# Designing a nanobody against a bacterial cold shock domain-containing protein

Target sequence: MSDRLNGIVKWFSNAKGYGFIQPDEGDDVFVHHADIEMDGYRTLTEGEAVTFELVDNGTKGPRAQAVRRA

Starting nanobody, numbered sequentially along the chain: QVQLVESGGGLVQAGGSLRLSCAASERISSLGAMGWFRQAPGKEREFVAAIYVGYGVTDYADSVKGRFTISRDNNKNTISLQMNSLKPEDTAVYYCAATRSTPRDFEAADFDHWGQGTQVTVSS

Co-folded model of the target and the binder:
């Protein structure tokens, strides 16, 4: 079951195509550029407020999906 | 304090292969990133390869891409570096390193825990 959470972009690298989000509570959450929802080039800026769905299946570290600028 | 112990270094001819291992004293899943740095005599310690251990996501220095592969084994609390097509310029002391954070760039200053190093010597 996915939850919609708030967080701040810790960093995102266009060159690497991924980054990490710092949720309001809990460990950093991985974000791949393909999971960012926006028009045009999918990227995030350090310090930007976002909302996202947390995916944590227990087999890999927690990751963000449906990431949107807040 | 996490302790890191490297093994697998040695002398090899150019074109050869070596596999380095690094054992951690605690579960690597509790760390943010682990990686390999190297230092040749008279040079600064330089990044070789790293892995975000919870995710299996890797990064490499340009000089080793396609030749070196970093991997993890969560059950053994180790990371490994498979080094293929070795060149004399790969000669260095190789250090295992770890951090509890998720750094963007893999600079030596981003890593808090270091092994003692293992010598890799590549002869022509």
């Amino acid at each position: 079951m996915s939850d919609r959470l708030n967080g701040i972009v810790k960093w995102f690298s266009n060159a690497k195509g991924y980054g990490f989000i710092q949720p309001d509570e809990g460990d950093d959450v991985f974000v791949h550029h393909a999971d960012i929802e926006m028009d045009g080039y999918r990227t995030l800026t350090e310090g930007e407020a976002v909302t996202f769905e947390l995916v944590d299946n227990g087999t890999k570290g927690p990751r963000a999906q449906a990431v949107r600028r807040a | 304090q996490v302790q890191l112990v490297e093994s697998g270094g040695g002398l090899v001819q150019a074109g050869g292969s070596l596999r380095l291992s690094c054992a951690a004293s605690e579960r690597i899943s509790s760390l943010g990133a682990m990686g390999w740095f190297r230092q040749a005599p008279g040079k600064e310690r330089e990044f070789v390869a790293a892995i975000y251990v919870g995710y299996g996501v890797t990064d490499y220095a340009d000089s080793v891409k396609g030749r070196f592969t970093i991997s993890r084994d969560n059950n053994k609390n180790t990371i490994s570096l498979q080094m293929n097509s070795l060149k004399p310029e790969d000669t260095a002391v190789y250090y295992c390193a770890a951090t509890r954070s998720t750094p963007r760039d893999f600079e030596a200053a981003d890593f808090d825990h270091w092994g003692q190093g293992t010598q890799v010597t590549v002869s022509s």

Every structure here is computed, and every verdict on binding comes from a prediction about the interface, not a measurement.

## Step 1: Tyr52Trp, Tyr55Arg and Val57Leu

What do these mutations in the binder's CDR2 loop do? They bring a large predicted loss against the starting design, which remains the current lead.

Originally, the binder's Tyr52 rests against target Trp11, Tyr18 and Phe20, its Tyr55 against Phe20, Phe30, Gly61 and Pro62, and its Val57 against Tyr18 and Phe30. The variant cannot be placed reliably. Extra bulk or charge may disturb this aromatic surface, but no single mutation can be blamed.

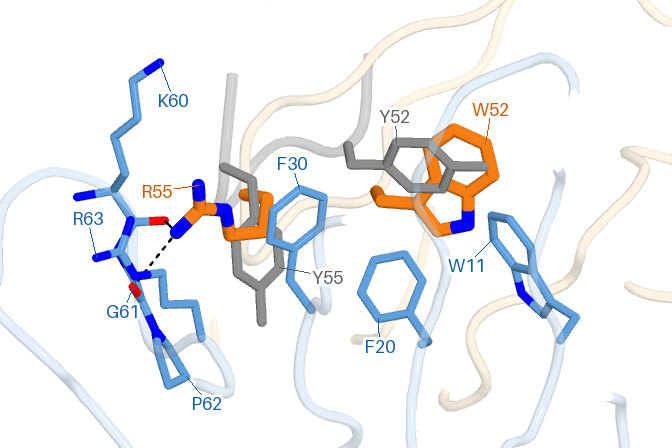
Tyr55Arg and Tyr52Trp near target Trp11, Phe20 and Phe30, with old side chains gray, new ones orange and target residues blue. Dashes in these pictures mark polar contacts in a single prediction; some don't hold up in repeat predictions, and the text doesn't count them.

## Step 2: Gly54Arg

How does a long, positive side chain fare in CDR2? The variant is a better predicted binder and becomes the current lead.

Gly54 made a backbone hydrogen bond to target Gly61. Arg54 instead forms a salt bridge with target Asp27, and this pairing of opposite charges probably explains the gain. The binder's Tyr55 also shifts, touching target Asp28 and losing a hydrogen bond to Pro62's backbone.

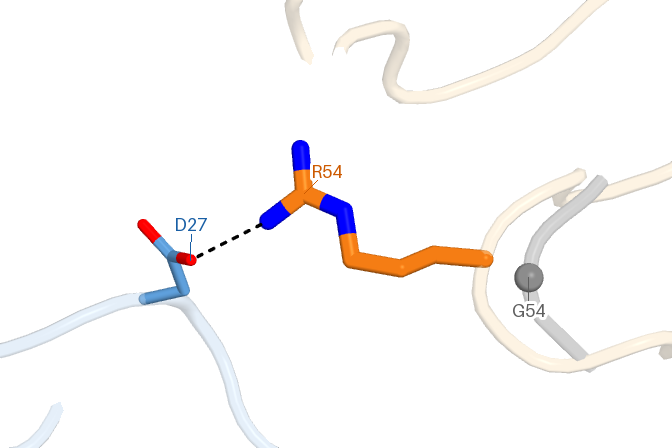
Gly54Arg beside target Asp27.

## Step 3: Val57Ile, Arg104Lys and Asp112Ala

What follows from one CDR2 mutation and two in CDR3? A predicted loss, so none is kept.

Ile57 still covers target Tyr18 and Phe30. Lys104, like arginine, lies against target Trp11 and hydrogen-bonds to Lys16 through its backbone. Position 112 makes no lasting contact either way. These similar contacts leave the loss unexplained.

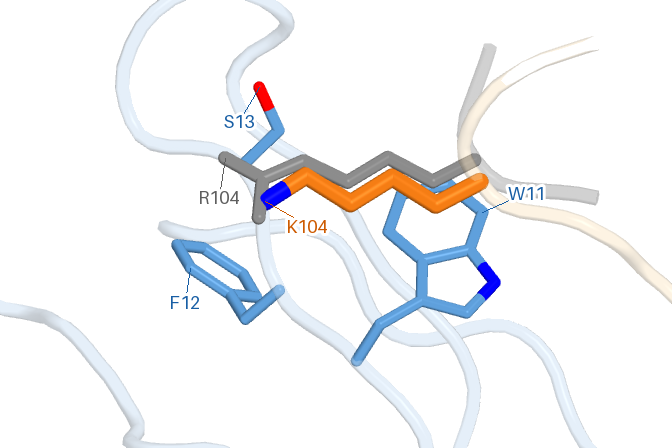
Arg104Lys with target Trp11, Phe12 and Ser13.

## Step 4: Asp59Gln, Pro103Leu, Arg104Gly and Phe106Ile

How does the binder take these changes across CDR2 and CDR3? Predicted binding falls sharply, and the current lead stands.

No dependable pose emerges. Glutamine lacks the charge for Asp59's salt bridge to target Lys16, and glycine has no side chain to lay on target Trp11. Either could matter, as could reshaping CDR3 at Pro103 and Phe106, which only graze the target.

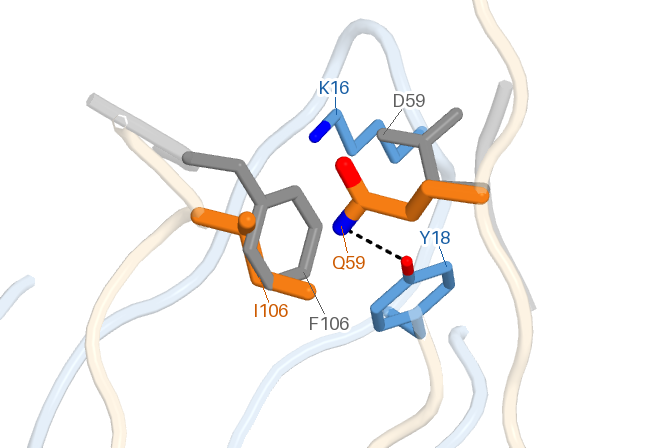
Asp59Gln and Phe106Ile near target Lys16 and Tyr18.

## Step 5: Arg54His, Asp59Tyr and Thr102Ser

What happens when three polar side chains are exchanged? The result is a far poorer predicted binder and is dropped.

Its position on the target is uncertain. In the current lead, Thr102 hydrogen-bonds to target Lys10, Trp11 and Asp28 and touches Phe20. Serine keeps the hydroxyl but offers less packing surface. Meanwhile, both salt bridges, to target Asp27 and Lys16, lose their charged partners, a plausible cause.

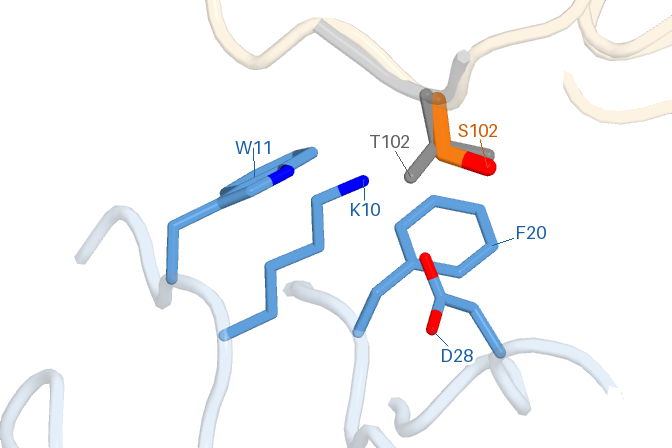
Thr102Ser among target Lys10, Trp11, Phe20 and Asp28.

## Step 6: Leu31Phe, Val57Ile, Thr102Ala and Ala108Val

What comes of mutations in all three CDRs? Predicted binding is about level, so the current lead stays.

Ala102 loses the hydrogen bond to target Lys10 but bonds to Trp11 and Asp28 through its backbone and still meets Phe20. The threonine hydroxyl therefore seems dispensable. Ile57 keeps valine's contacts, while positions 31 and 108 make no steady ones.

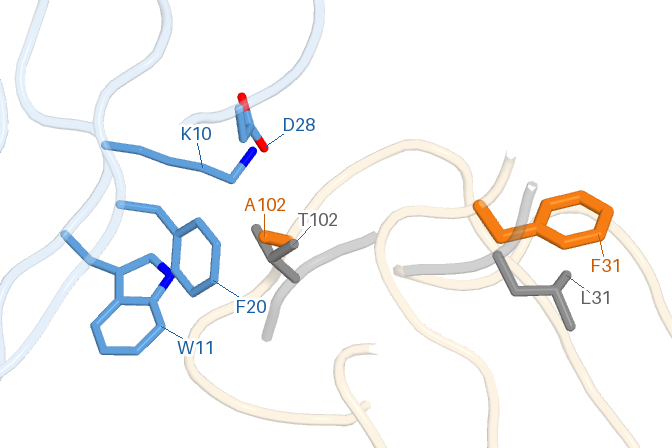
Thr102Ala and Leu31Phe, with target Lys10, Trp11, Phe20 and Asp28.

## Step 7: Tyr52Phe, Tyr55Phe, Arg104Trp and Asp105Trp

How do these aromatic replacements in CDR2 and CDR3 perform? They produce a large predicted loss and are discarded.

Phe52 retains tyrosine's packing, while Phe55, lacking a hydroxyl, loses the hydrogen bond to target Asp28's backbone. Trp104 touches target Trp11 and Ser13, and Trp105 leans on Lys16. The contacts hardly explain so steep a drop, but added rings clearly guarantee nothing.

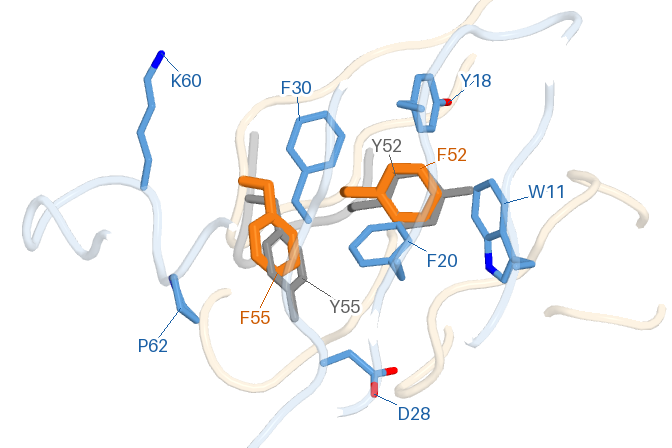
Tyr55Phe and Tyr52Phe against target Trp11, Tyr18, Phe20 and Phe30.

## Step 8: Tyr55Trp, Val57Ile and Asp105Glu

What does enlarging two CDR2 side chains and one in CDR3 do? It gives a predicted gain, and all three enter the current lead.

Trp55 covers target Phe20, Phe30, Gly61 and Pro62, hydrogen-bonding to the backbone of Pro62 instead of Asp28. Its broad ring with a hydrogen-bond donor may suit this patch, though no step isolates it. Ile57 keeps the same partners, and Glu105 only brushes target Lys16. The binder's Ser101 gains a hydrogen bond to target Lys10.

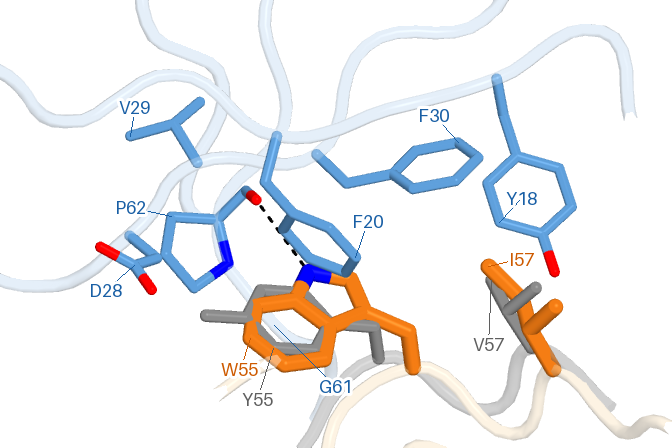
Tyr55Trp and Val57Ile with target Tyr18, Phe20, Phe30 and Pro62.

## Step 9: Arg54Phe, Trp55Tyr, Ile57Val and Ser101Tyr

What if positions 55 and 57 revert while 54 and 101 turn aromatic? This is a poorer predicted binder, and the current lead holds.

Phe54 touches target Asp27 and Pro62 but cannot form a salt bridge. Tyr55 loses target Phe30, Val57 keeps its partners, and Tyr101 gives up the bond to target Lys10. Several of these changes may contribute.

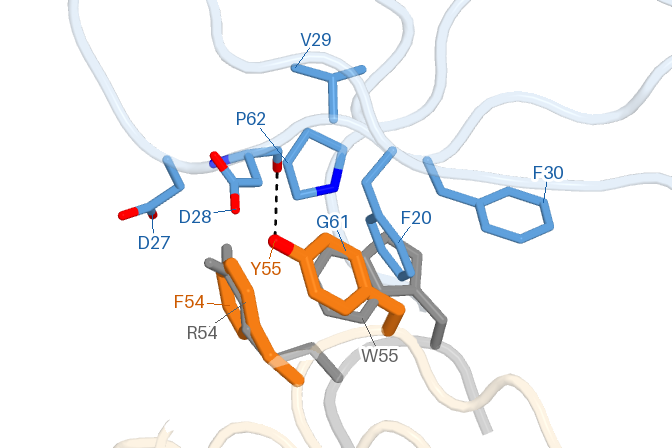
Trp55Tyr and Arg54Phe near target Phe20, Asp27, Phe30 and Pro62.

## Step 10: Thr99Asp, Thr102Leu, Arg104Lys and Glu105Asp

How does this CDR3 combination compare? Predicted binding is essentially unchanged, and it is not adopted.

Leu102 trades side-chain hydrogen bonds to target Lys10 and Asp28 for packing against Asp28, keeping its Phe20 contact and backbone bond to Trp11. Lys104 stays on target Trp11 and Ser13 but loses arginine's bond to the Phe12 backbone. Asp99 and Asp105 have no stable partners.

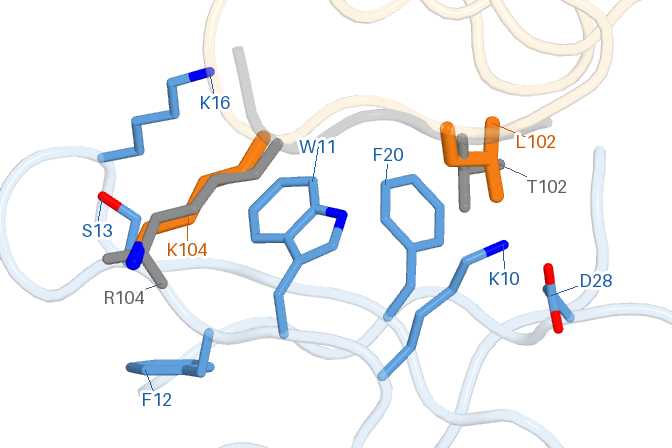
Thr102Leu and Arg104Lys with target Trp11, Ser13, Phe20 and Asp28.

## Step 11: Tyr52Gly, Arg54Ser and Phe106Leu

What is the effect of three smaller side chains? The predicted loss is severe, so the current lead is retained.

The variant has no trustworthy placement. Glycine removes the ring lying on target Trp11, Tyr18 and Phe20, and serine cannot replace the charge facing Asp27. These seem likelier causes than trimming the binder's peripheral Phe106.

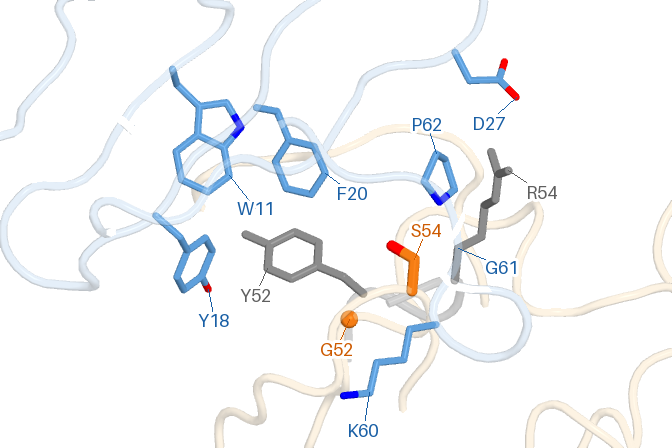
Arg54Ser and Tyr52Gly near target Trp11, Tyr18, Phe20 and Asp27.

## Step 12: Pro103Ala

What does this lone CDR3 mutation do? It makes a poorer predicted binder and is set aside.

Both residues only skim target Trp11, but the binder's Ser101 loses its bond to target Lys10. Proline restricts backbone motion, so it may help by holding the loop in shape.

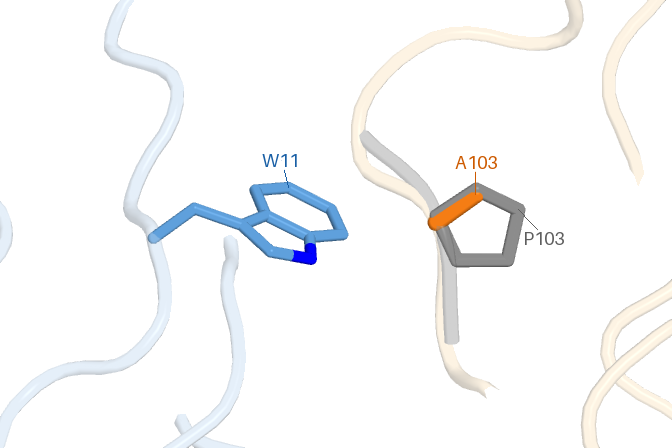
Pro103Ala beside target Trp11.

## Step 13: Thr102Leu, Arg104Lys, Asp110Ser and Asp112Ala

How do the mutations at 102 and 104 fare in different CDR3 company? The four together yield a predicted gain and are carried forward.

Leu102 packs as in step 10, while Lys104 now preserves the bond to target Phe12's backbone. The Ser101 bond to target Lys10 disappears. Positions 110 and 112 shed negative charges without steadily touching the target. Since the same pair at 102 and 104 appeared in an unimproved variant, context seems to matter, and credit cannot be assigned.

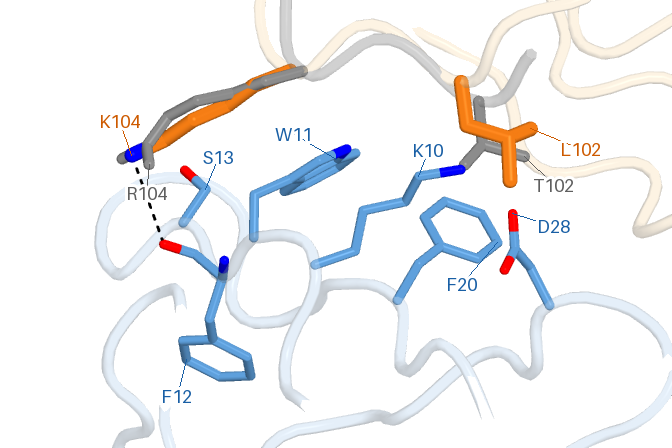
Thr102Leu and Arg104Lys with target Trp11, Phe12, Ser13 and Phe20.

## Step 14: Trp55Asn, Asp59Pro and Pro103Ala

Where do these CDR2 and CDR3 changes leave the binder? With a large predicted loss, so they go no further.

No convincing pose is found. Asparagine is probably too small and polar to replace tryptophan on target Phe20 and Phe30. Pro59 removes the charge facing target Lys16, and Pro103Ala was already unfavorable alone.

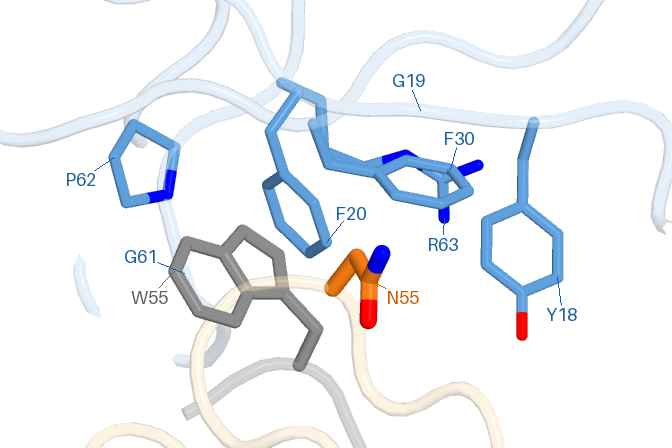
Trp55Asn, with the variant laid onto the earlier design's pose, near target Phe20, Phe30 and Pro62.

## Step 15: Leu102Met

How does methionine compare with leucine in CDR3? The swap is a predicted loss, and leucine stays.

Both touch target Phe20 and Asp28 and make the backbone bond to Trp11. The contacts do not explain the difference, though methionine's more flexible chain may fit less snugly.

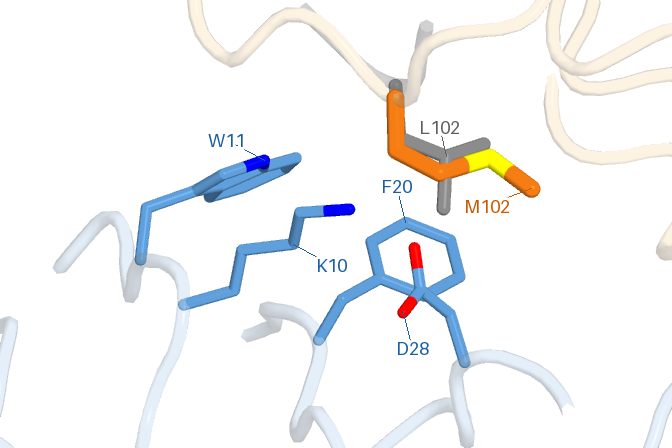
Leu102Met among target Lys10, Trp11, Phe20 and Asp28.

## Step 16: Ile28Thr

What does a polar residue do at this CDR1 position? Predicted binding stays about the same, as does the current lead.

Neither side chain at binder position 28 makes sustained contact with the target, which likely explains the indifference.

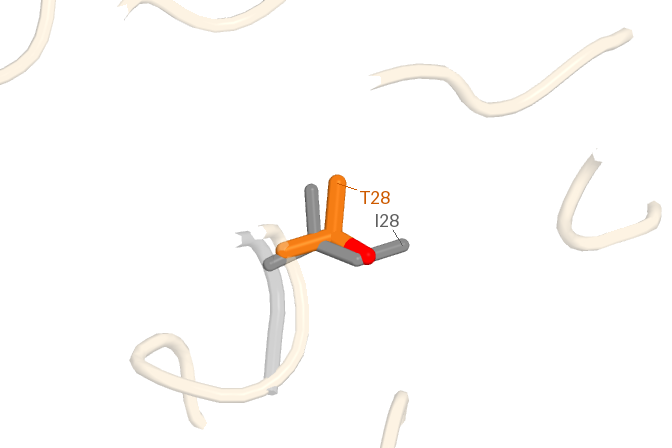
Ile28Thr, with no target residue close enough to be drawn.

## What the predictions favor

The best design comes from step 13 and is a far better predicted binder than the start, with a confidently modelled interface. It carries Gly54Arg, Tyr55Trp, Val57Ile, Thr102Leu, Arg104Lys, Asp105Glu, Asp110Ser and Asp112Ala.

Final nanobody: QVQLVESGGGLVQAGGSLRLSCAASERISSLGAMGWFRQAPGKEREFVAAIYVRWGITDYADSVKGRFTISRDNNKNTISLQMNSLKPEDTAVYYCAATRSLPKEFEAASFAHWGQGTQVTVSS

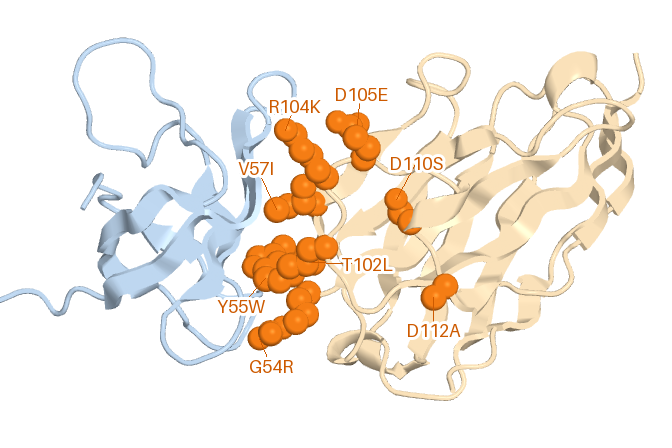
The whole final complex, with the target pale blue, the binder pale orange and side chains that differ from the start as orange spheres.

The predictions favor covering the target's aromatic strands, at Trp11, Tyr18, Phe20 and Phe30, with the binder's Tyr52, Trp55 and a branched hydrophobic residue such as Ile57. Charges flank this patch: binder Arg54 pairs with target Asp27, and binder Asp59 with target Lys16. Only Arg54 gives a predicted gain as a lone mutation.

In CDR3, they favor leucine over methionine at 102, although threonine and alanine also appear compatible. They prefer proline to alanine at 103, and accept a long lysine or arginine at 104 against target Trp11.

Avoid stripping the rings from 52 or 55, or the charges from 54 or 59. Every such variant is a poorer predicted binder, though each also carries other mutations.